# Reshaping a nanobody against an archaeal PUA-like domain

We start with a nanobody of 126 residues, its CDR3 loop lying between a helix and the neighbouring strands of its target. That target is an archaeal protein containing an rRNA small subunit methyltransferase F RNA-binding PUA-like domain, and our sequence may cover just one domain of it.

The target: MQKLKILNTREKRNILDSLKQIYDFNDKLDGVLFLSSKQKLFLLTGGFDVIEKGEERQLRIDKAGLYIGKVMPDGIRLSVEGSQLIGPSAKKNILEISDEQVEPWVKGEDLELNESQQGGYYLVKHKKDFLGCTRIVRGTAQNLISKNRRIKTLNI

The starting nanobody: QVQLQESGGGLVAAGGSLRLSCAASGNAFNLQLMGWYRQAPGKERELVASITDDGSTNYADSVKGRFTISRDNAKNTVYLAMASLKPEDTAVYYCAAARVFPGSLDVSDPKNYAYWGQGTQVTVSS

Predicted starting complex, target first:
Amino acid sequence: MQKLKILNTREKRNILDSLKQIYDFNDKLDGVLFLSSKQKLFLLTGGFDVIEKGEERQLRIDKAGLYIGKVMPDGIRLSVEGSQLIGPSAKKNILEISDEQVEPWVKGEDLELNESQQGGYYLVKHKKDFLGCTRIVRGTAQNLISKNRRIKTLNI
Amino acid sequence: QVQLQESGGGLVAAGGSLRLSCAASGNAFNLQLMGWYRQAPGKERELVASITDDGSTNYADSVKGRFTISRDNAKNTVYLAMASLKPEDTAVYYCAAARVFPGSLDVSDPKNYAYWGQGTQVTVSS
Repeated sequence: MQKLKILNTREKRNILDSLKQIYDFNDKLDGVLFLSSKQKLFLLTGGFDVIEKGEERQLRIDKAGLYIGKVMPDGIRLSVEGSQLIGPSAKKNILEISDEQVEPWVKGEDLELNESQQGGYYLVKHKKDFLGCTRIVRGTAQNLISKNRRIKTLNI
Repeated sequence: QVQLQESGGGLVAAGGSLRLSCAASGNAFNLQLMGWYRQAPGKERELVASITDDGSTNYADSVKGRFTISRDNAKNTVYLAMASLKPEDTAVYYCAAARVFPGSLDVSDPKNYAYWGQGTQVTVSS
């Protein structure tokens, strides 16, 4: 059973501060943030019935929230959905990939980078589309797309 | 990447004092959590003290009232002032840090820290 904790105002600001420092994200996140025991970060927006008892609240939140990323001790590893939420207002740590890199990326492959790149977490972007998050280590962009979202076969 | 370097360890008589320092370098700004762990021979690494970037502290019961953690955010440095030292304080002391700490995580769980120093030996003689 996965337990969810509602982040208070200070805990939410810590997340926003981290998104600002990593991605230069300067917008607000409308809604309530939840953190799982596995460090998964969920955002719940809009109308919902909050069950005032903690255990029942945990069940409703797990089914209704948008999974936006995972809190790591060295950063915030955004999901594909999180990159689409954060990316339009981000100004830092954005990795633009080429047309030729899109297919390997969406199939779950790492990308080898030609240029020296500062290590860390980056949003992956192709044209106007945000395609998730990478961790750049020694010139390699590690693919962090979950197995459930990877394309196995691309028909041309 | 963040690198942590401890200093200030050594040999001290029981009842004495030491001050440990840990300087963070590299891309070390905005470390939301810093702390000190220790490991005695044959034991697991344990939390001694932690401090957030806004100054909130946590101490192991065994060191409360004797040790004080502090940090200088401008220097990216965390300190551990150790007083009234006992032989059971003998250990390798490790500096640890996390960039992100939302405040809901267990500061005593080493998995919540991304960066670790190489350690400094503290030996308290009888």

In the binder's CDR3, Val100 and Pro102 rest against the target's Val71, while the backbones of Arg99 and Val100 hydrogen-bond to that of the target's Pro73. From CDR1, Asn30 and Gln32 reach the target helix, and from CDR2, Asp54 forms a salt bridge with the target's Arg10.

None of these binders has been made or tested, so every structure and outcome is a prediction. We compare each variant with the best design so far, which we call the reference.

## Leucine in place of Val100

The binder's Val100 sits among the target's Ser18, Val71, Gly75 and Ile76, and leucine adds one carbon. The substitution is expected to reduce affinity. Leucine keeps the same neighbours, but the binder's Gln32 loses hydrogen bonds to the target's Asn14 and Ser18, so the extra bulk may disturb how CDR1 sits.

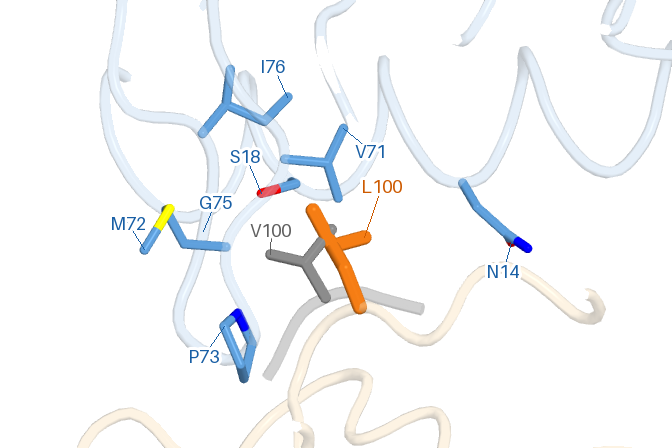
Leucine (orange) in place of Val100 (gray), with target residues in blue, including Ser18, Val71 and Ile76. Here and below, any dashes link polar atoms that lie close in one sampled model; a bond that most other predictions lack is treated as absent in the text.

## Threonine in place of Tyr115

Now we shrink the binder's Tyr115, which leans on the target's Asp74, to threonine. The result is a predicted loss. Threonine makes no lasting contact with the target, probably because it is too short to reach.

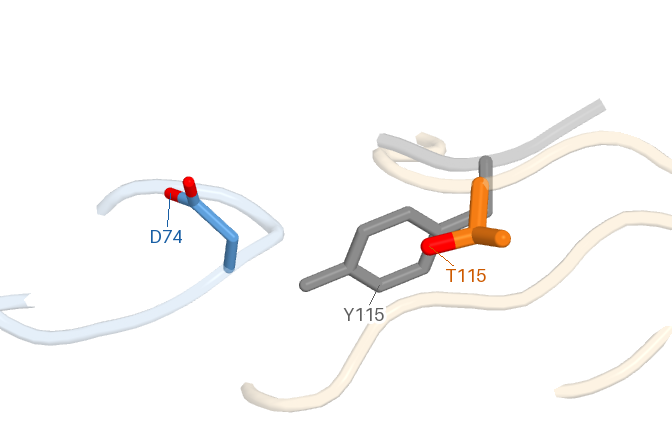
Threonine in place of Tyr115, with the target's Asp74.

## Valine in place of Ala114

Next door, the binder's Ala114 touches the target's Pro73 and Asp74. With valine there, we get a much poorer predicted binder. The nanobody can no longer be placed reliably on the target, perhaps because this spot has room for little more than a methyl group.

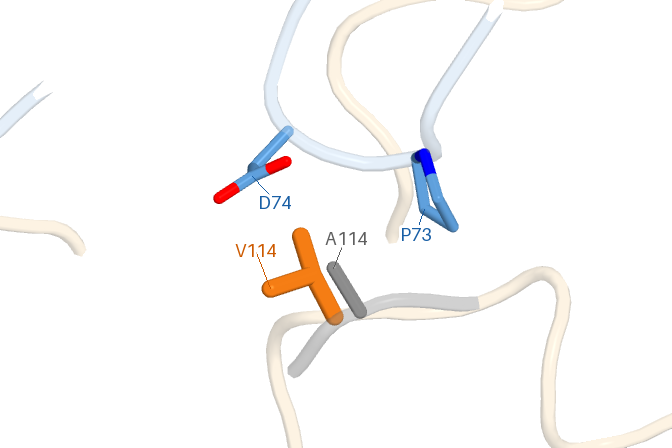
Valine in place of Ala114, with the target's Pro73 and Asp74.

## Leucine in place of Pro102

The binder's Pro102 meets Leu35 and Val71 on the target's strands. Putting leucine there is expected to enhance affinity, and this variant becomes the reference.

Leucine keeps both partners and also reaches Glu11 and Ile15 on the target helix, so it plausibly fills a hydrophobic space that proline leaves partly empty. Nearby, the binder's Arg99 picks up the target's Ile22, while the binder's Val100 and Leu105 let go of the target's Ser18 and Gln39, respectively.

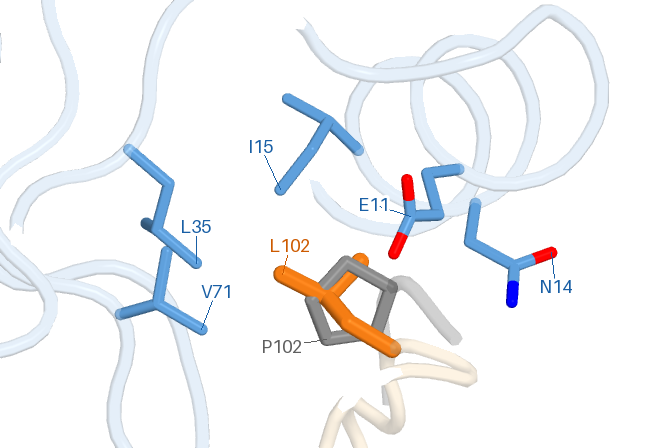
Leucine in place of Pro102, with the target's Glu11, Ile15, Leu35 and Val71.

## Valine in place of Tyr115

We return to the binder's Tyr115, still against the target's Asp74, and try valine. The predicted loss is large. Like threonine, valine finds no stable partner, which suggests that a short branched side chain cannot stand in for the ring, whether polar or not.

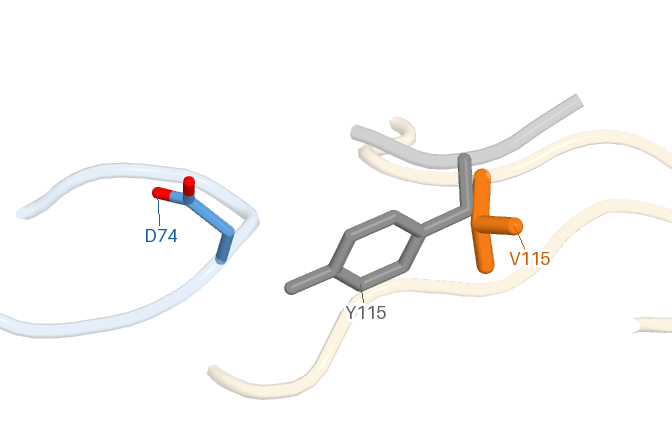
Valine in place of Tyr115, with the target's Asp74.

## Methionine in place of Asn27

Over in CDR1, Asn27 only grazes the target's Gln118. Methionine here is expected to reduce affinity sharply. No dependable binding arrangement emerges, and so faint an original contact does not explain so large an effect.

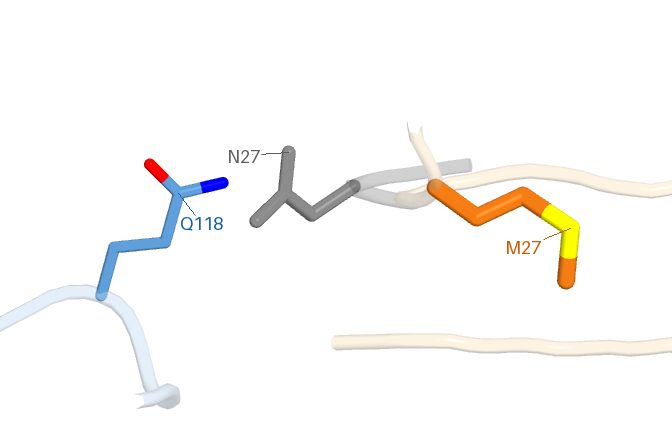
Methionine in place of Asn27, laid onto the earlier design's pose, with the target's Gln118.

## Arginine in place of Gln32

The binder's Gln32 lies against the target's Asn14, hydrogen-bonding to that residue's backbone and to the target's Ser18. Arginine makes this a far poorer predicted binder. It still bonds to Asn14 and adds a salt bridge to the target's Asp17, but the Ser18 bond goes, as does CDR3 packing against the target's Lys5 and Ile22. A new charge pair, it seems, need not repay a disturbed fit.

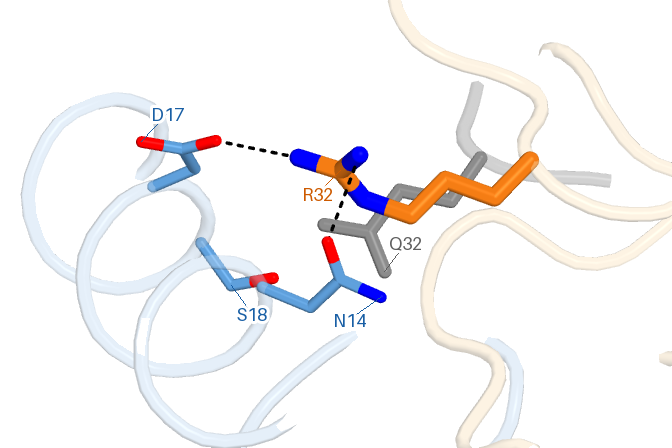
Arginine in place of Gln32, with the target's Asn14, Asp17 and Ser18.

## Tryptophan in place of Arg99

The binder's Arg99 touches the target's Ile22 and Asp74 and bonds to the backbone of its Pro73. Tryptophan brings a large predicted loss. It keeps those contacts and also presses against and hydrogen-bonds to the target's Gln21, while the binder's Asn30 loses its packing there. The rigid ring may be crowding CDR1.

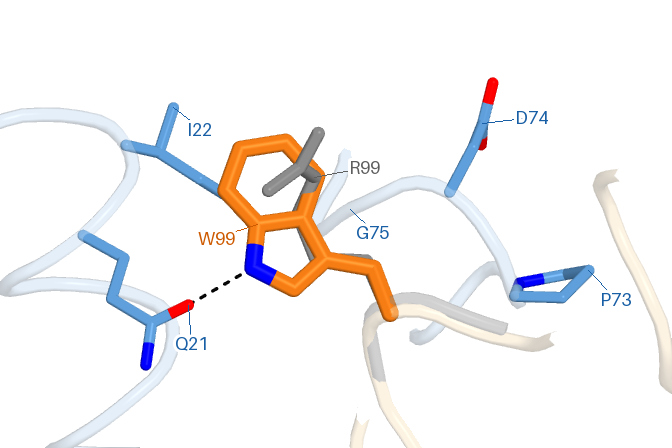
Tryptophan in place of Arg99, with the target's Gln21, Ile22, Pro73 and Asp74.

## Proline in place of Gly103

The binder's Gly103 just brushes the target's Glu11, and proline would stiffen the loop here. Predicted affinity is essentially unchanged, so we keep glycine. Proline settles against Glu11, and the binder's Leu105 regains the target's Gln39, but the binder's Asn30 loses packing with the target's Gln21. These shifts may simply cancel.

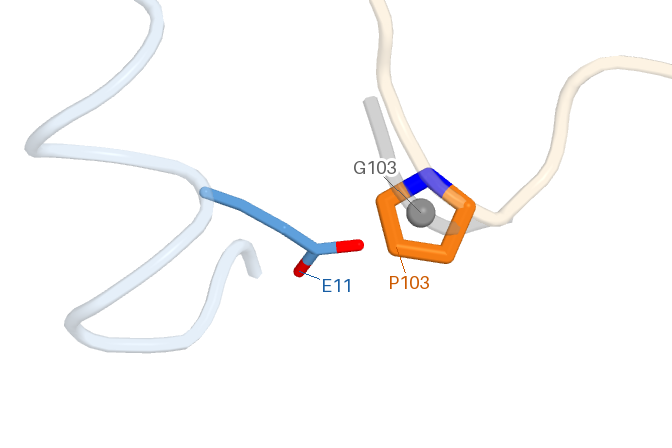
Proline in place of Gly103, with the target's Glu11.

## Phenylalanine in place of Leu102

The binder's Leu102 nestles among the target's Glu11, Ile15, Leu35 and Val71. What does phenylalanine do here? It is expected to reduce affinity greatly. The ring keeps all those neighbours and adds the target's Leu7, so the contacts alone don't explain the loss. Its size or flat shape may strain the fit.

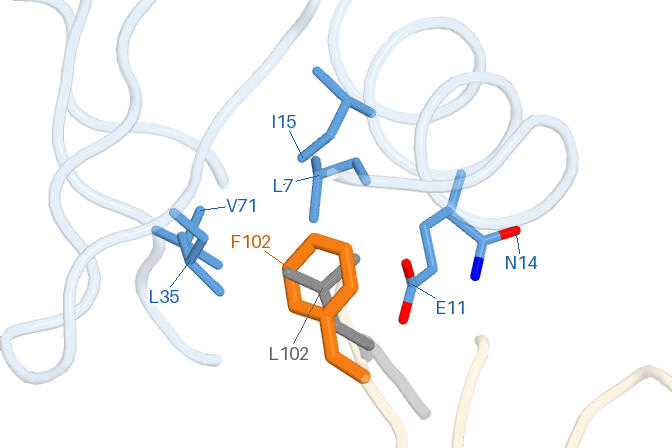
Phenylalanine in place of Leu102, with the target's Leu7, Glu11, Ile15, Leu35 and Val71.

## Tyrosine in place of Phe101

The binder's Phe101 hydrogen-bonds through its backbone to the target's Asn14. Tyrosine gives neither a predicted gain nor a loss, and phenylalanine stays. The backbone bond persists, and the added hydroxyl apparently finds nothing on the target to hold.

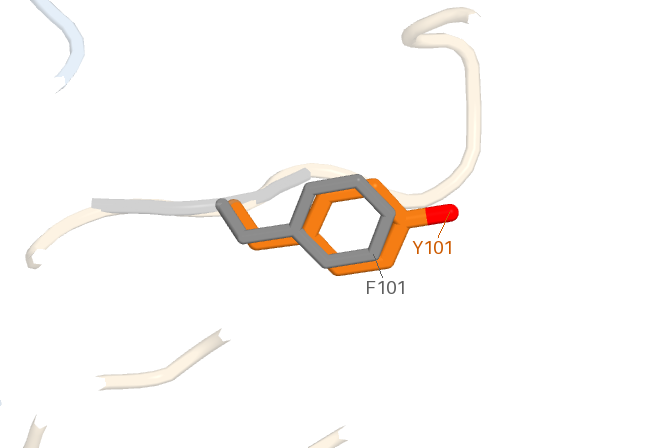
Tyrosine in place of Phe101, with no target residue near enough to show.

## Tryptophan in place of Val100

In the current reference, the binder's Val100 contacts the target's Val71 and Gly75 and bonds to the backbone of its Pro73. The tryptophan variant is a much poorer predicted binder. Its position on the target becomes uncertain, most likely because the double ring is too big for this space.

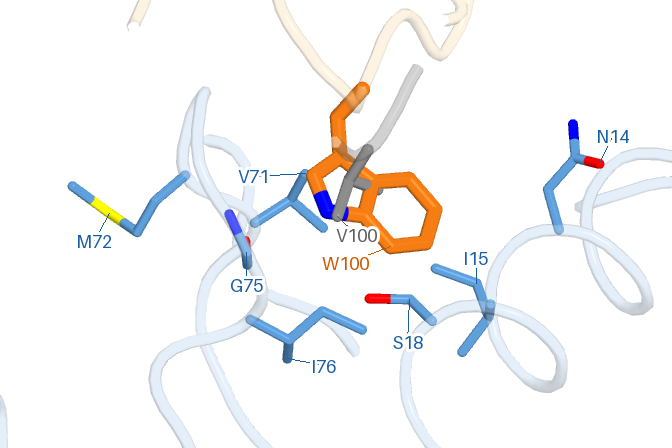
Tryptophan in place of Val100, with target residues including Ile15, Ser18, Val71 and Gly75.

## Asparagine in place of Phe101

Back at the binder's Phe101, with its backbone bond to the target's Asn14, we trade the ring for a small amide. We see a large predicted loss. That bond survives, but the binder's Val100 loses its backbone bond to the target's Pro73, and the binder's Ser104 leaves the target's Lys5. Since tyrosine is tolerated, an aromatic ring here may support the shape of the loop itself.

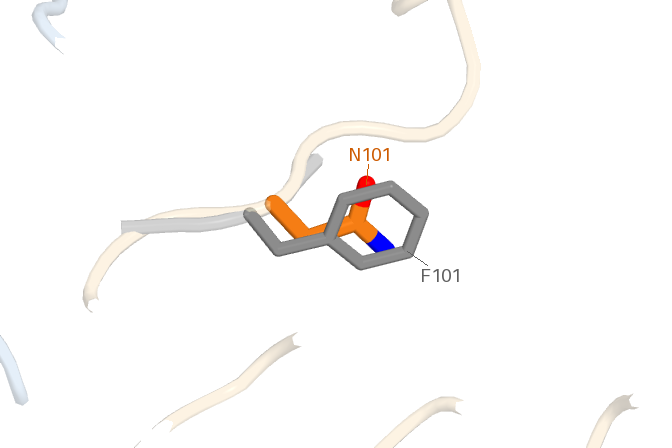
Asparagine in place of Phe101, with no target residue close enough to draw.

## Methionine in place of Arg99

The binder's Arg99, lying along the target's Ile22 and Asp74, now becomes methionine. This is a predicted gain, and we carry Met99 forward with Leu102.

Methionine preserves arginine's contacts and adds the target's Gln21, which the binder's Asn30 now holds by a backbone hydrogen bond instead of packing. The backbone of the binder's Gly103 also bonds to the target's Glu11. A slim, flexible, uncharged chain probably suits this surface better than either arginine's charge or tryptophan's bulk.

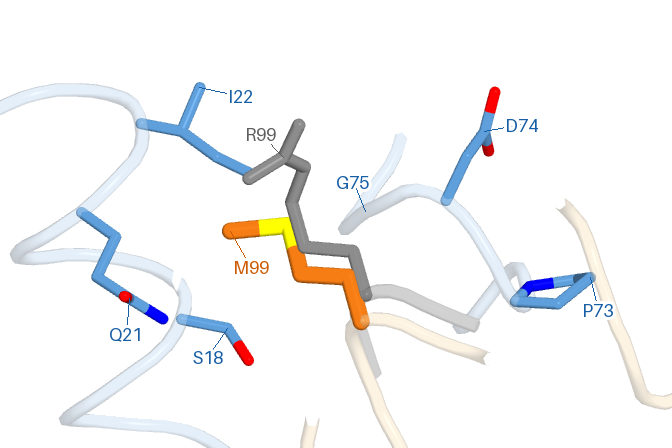
Methionine in place of Arg99, with the target's Gln21, Ile22, Pro73 and Asp74.

## Glutamate in place of Phe29

In CDR1, Phe29 rests on the target's Gln21. Glutamate is a drastic chemical change, and it leaves expected affinity about where it is, so the reference stands. The new residue still touches Gln21 and adds a backbone hydrogen bond to it, suggesting that this contact does not require a ring.

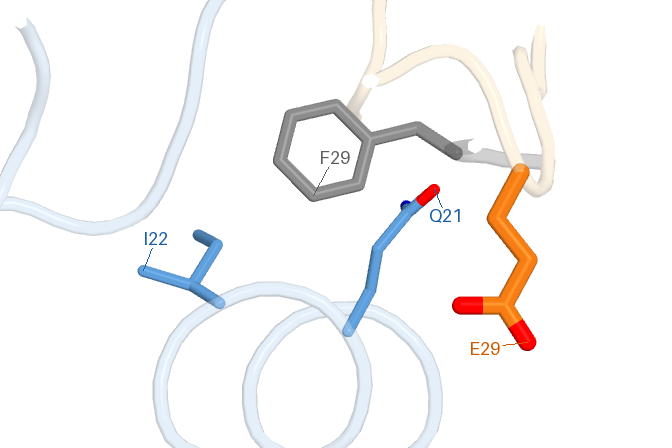
Glutamate in place of Phe29, with the target's Gln21 and Ile22.

## Leucine in place of Val100, alongside Met99 and Leu102

The binder's Val100 still touches the target's Val71 and Gly75, and we try leucine again. This time the substitution is expected to enhance affinity, and it joins the reference.

Leucine keeps valine's contacts and extends to the target's Asn14, Ile15, Ser18 and Ile76. The binder's Met99 also reaches Ser18, although its Gln32 loses a hydrogen bond there. Remember that the same substitution is a predicted loss in the starting design. The altered neighbours presumably seat the loop differently, but we cannot tell whether that takes Met99, Leu102 or both.

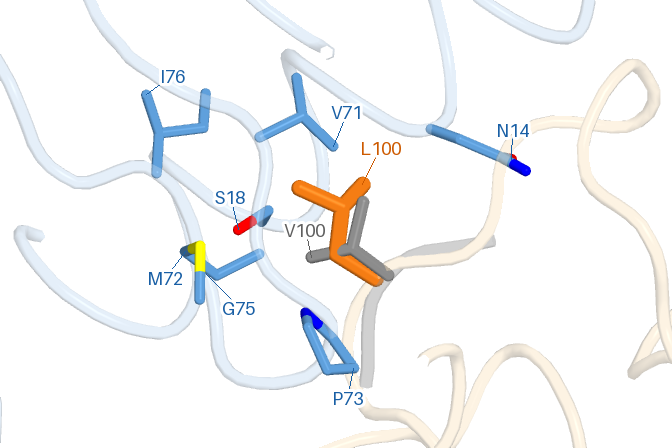
Leucine in place of Val100, with the target's Asn14, Ser18, Val71, Gly75 and Ile76.

## Glutamine in place of Asn27

In this reference, the binder's Asn27 hydrogen-bonds to the target's Gln118. Lengthening it to glutamine makes no clear difference to predicted binding, so asparagine stays. Glutamine merely skims the target's Gln118 and Gly119. The bond therefore looks dispensable, though the methionine variant hints that polarity matters here.

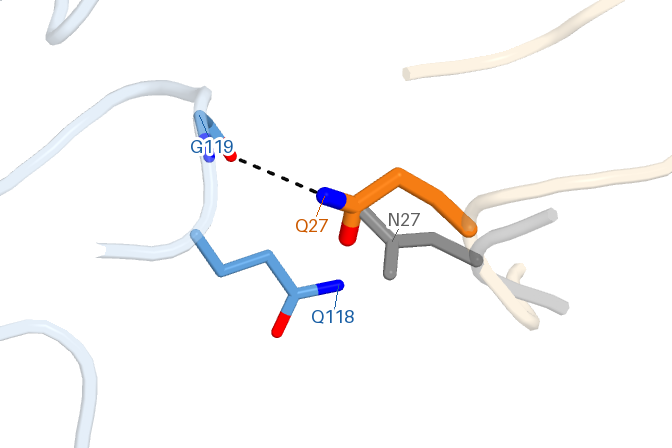
Glutamine in place of Asn27, with the target's Gln118 and Gly119.

## Leucine in place of Tyr115

Here the binder's Tyr115, which still lies against the target's Asp74, becomes leucine. The variant is a poorer predicted binder. Leucine holds no steady contact, the binder's Met99 slips off the target's Ser18 and Gln21, and the binder's Asn27 loses its bond to the target's Gln118. Hydrophobicity alone does not seem to replace tyrosine's reach.

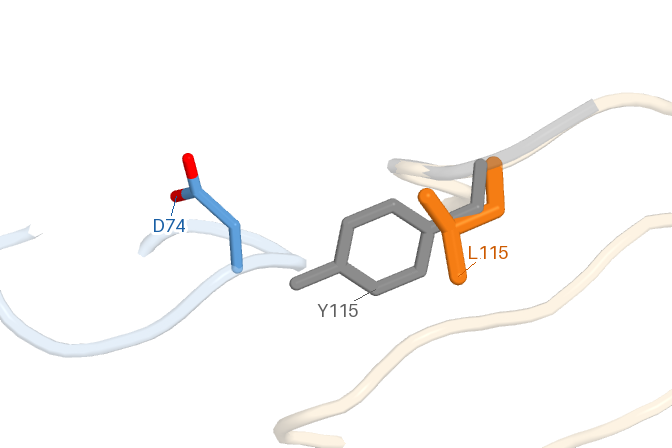
Leucine in place of Tyr115, with the target's Asp74.

## What this target wants from a binder

Our best design has methionine in place of Arg99, leucine in place of Val100 and leucine in place of Pro102. It is a far better predicted binder than the start, with a confidently modelled interface.

Its sequence: QVQLQESGGGLVAAGGSLRLSCAASGNAFNLQLMGWYRQAPGKERELVASITDDGSTNYADSVKGRFTISRDNAKNTVYLAMASLKPEDTAVYYCAAAMLFLGSLDVSDPKNYAYWGQGTQVTVSS

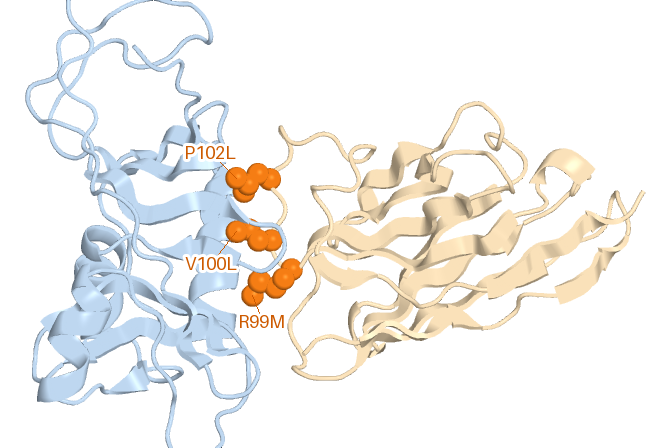
The final complex, with the target pale blue, the binder pale orange and the side chains that differ from the start as orange spheres.

The predictions favor medium-sized, nonaromatic hydrophobic side chains where CDR3 meets the target's helix and strands. The binder's Met99 covers the target's Gln21 and Ile22, and the binder's Leu100 and Leu102 both span the target's Ile15 and Val71. Context matters, since Leu100 is favored only once the other substitutions are present. Hydrogen bonds from the CDR3 backbone to the target's Pro73, Asn14 and Glu11 secure this stretch.

Around that core, the predictions favor keeping the binder small at position 114, aromatic at 101 and polar at 27, with tyrosine at 115 and glutamine at 32. The salt bridge from the binder's Asp54 to the target's Arg10 persists, though no variant tests it. Binder positions 29 and 103 accept glutamate and proline, respectively, without predicted benefit.

The things to avoid are bulky rings at binder positions 99, 100 and 102, arginine at 32, valine at 114 and shorter side chains at 115. Some of those add contacts and still reduce predicted affinity, so this surface appears to reward a close fit over sheer size.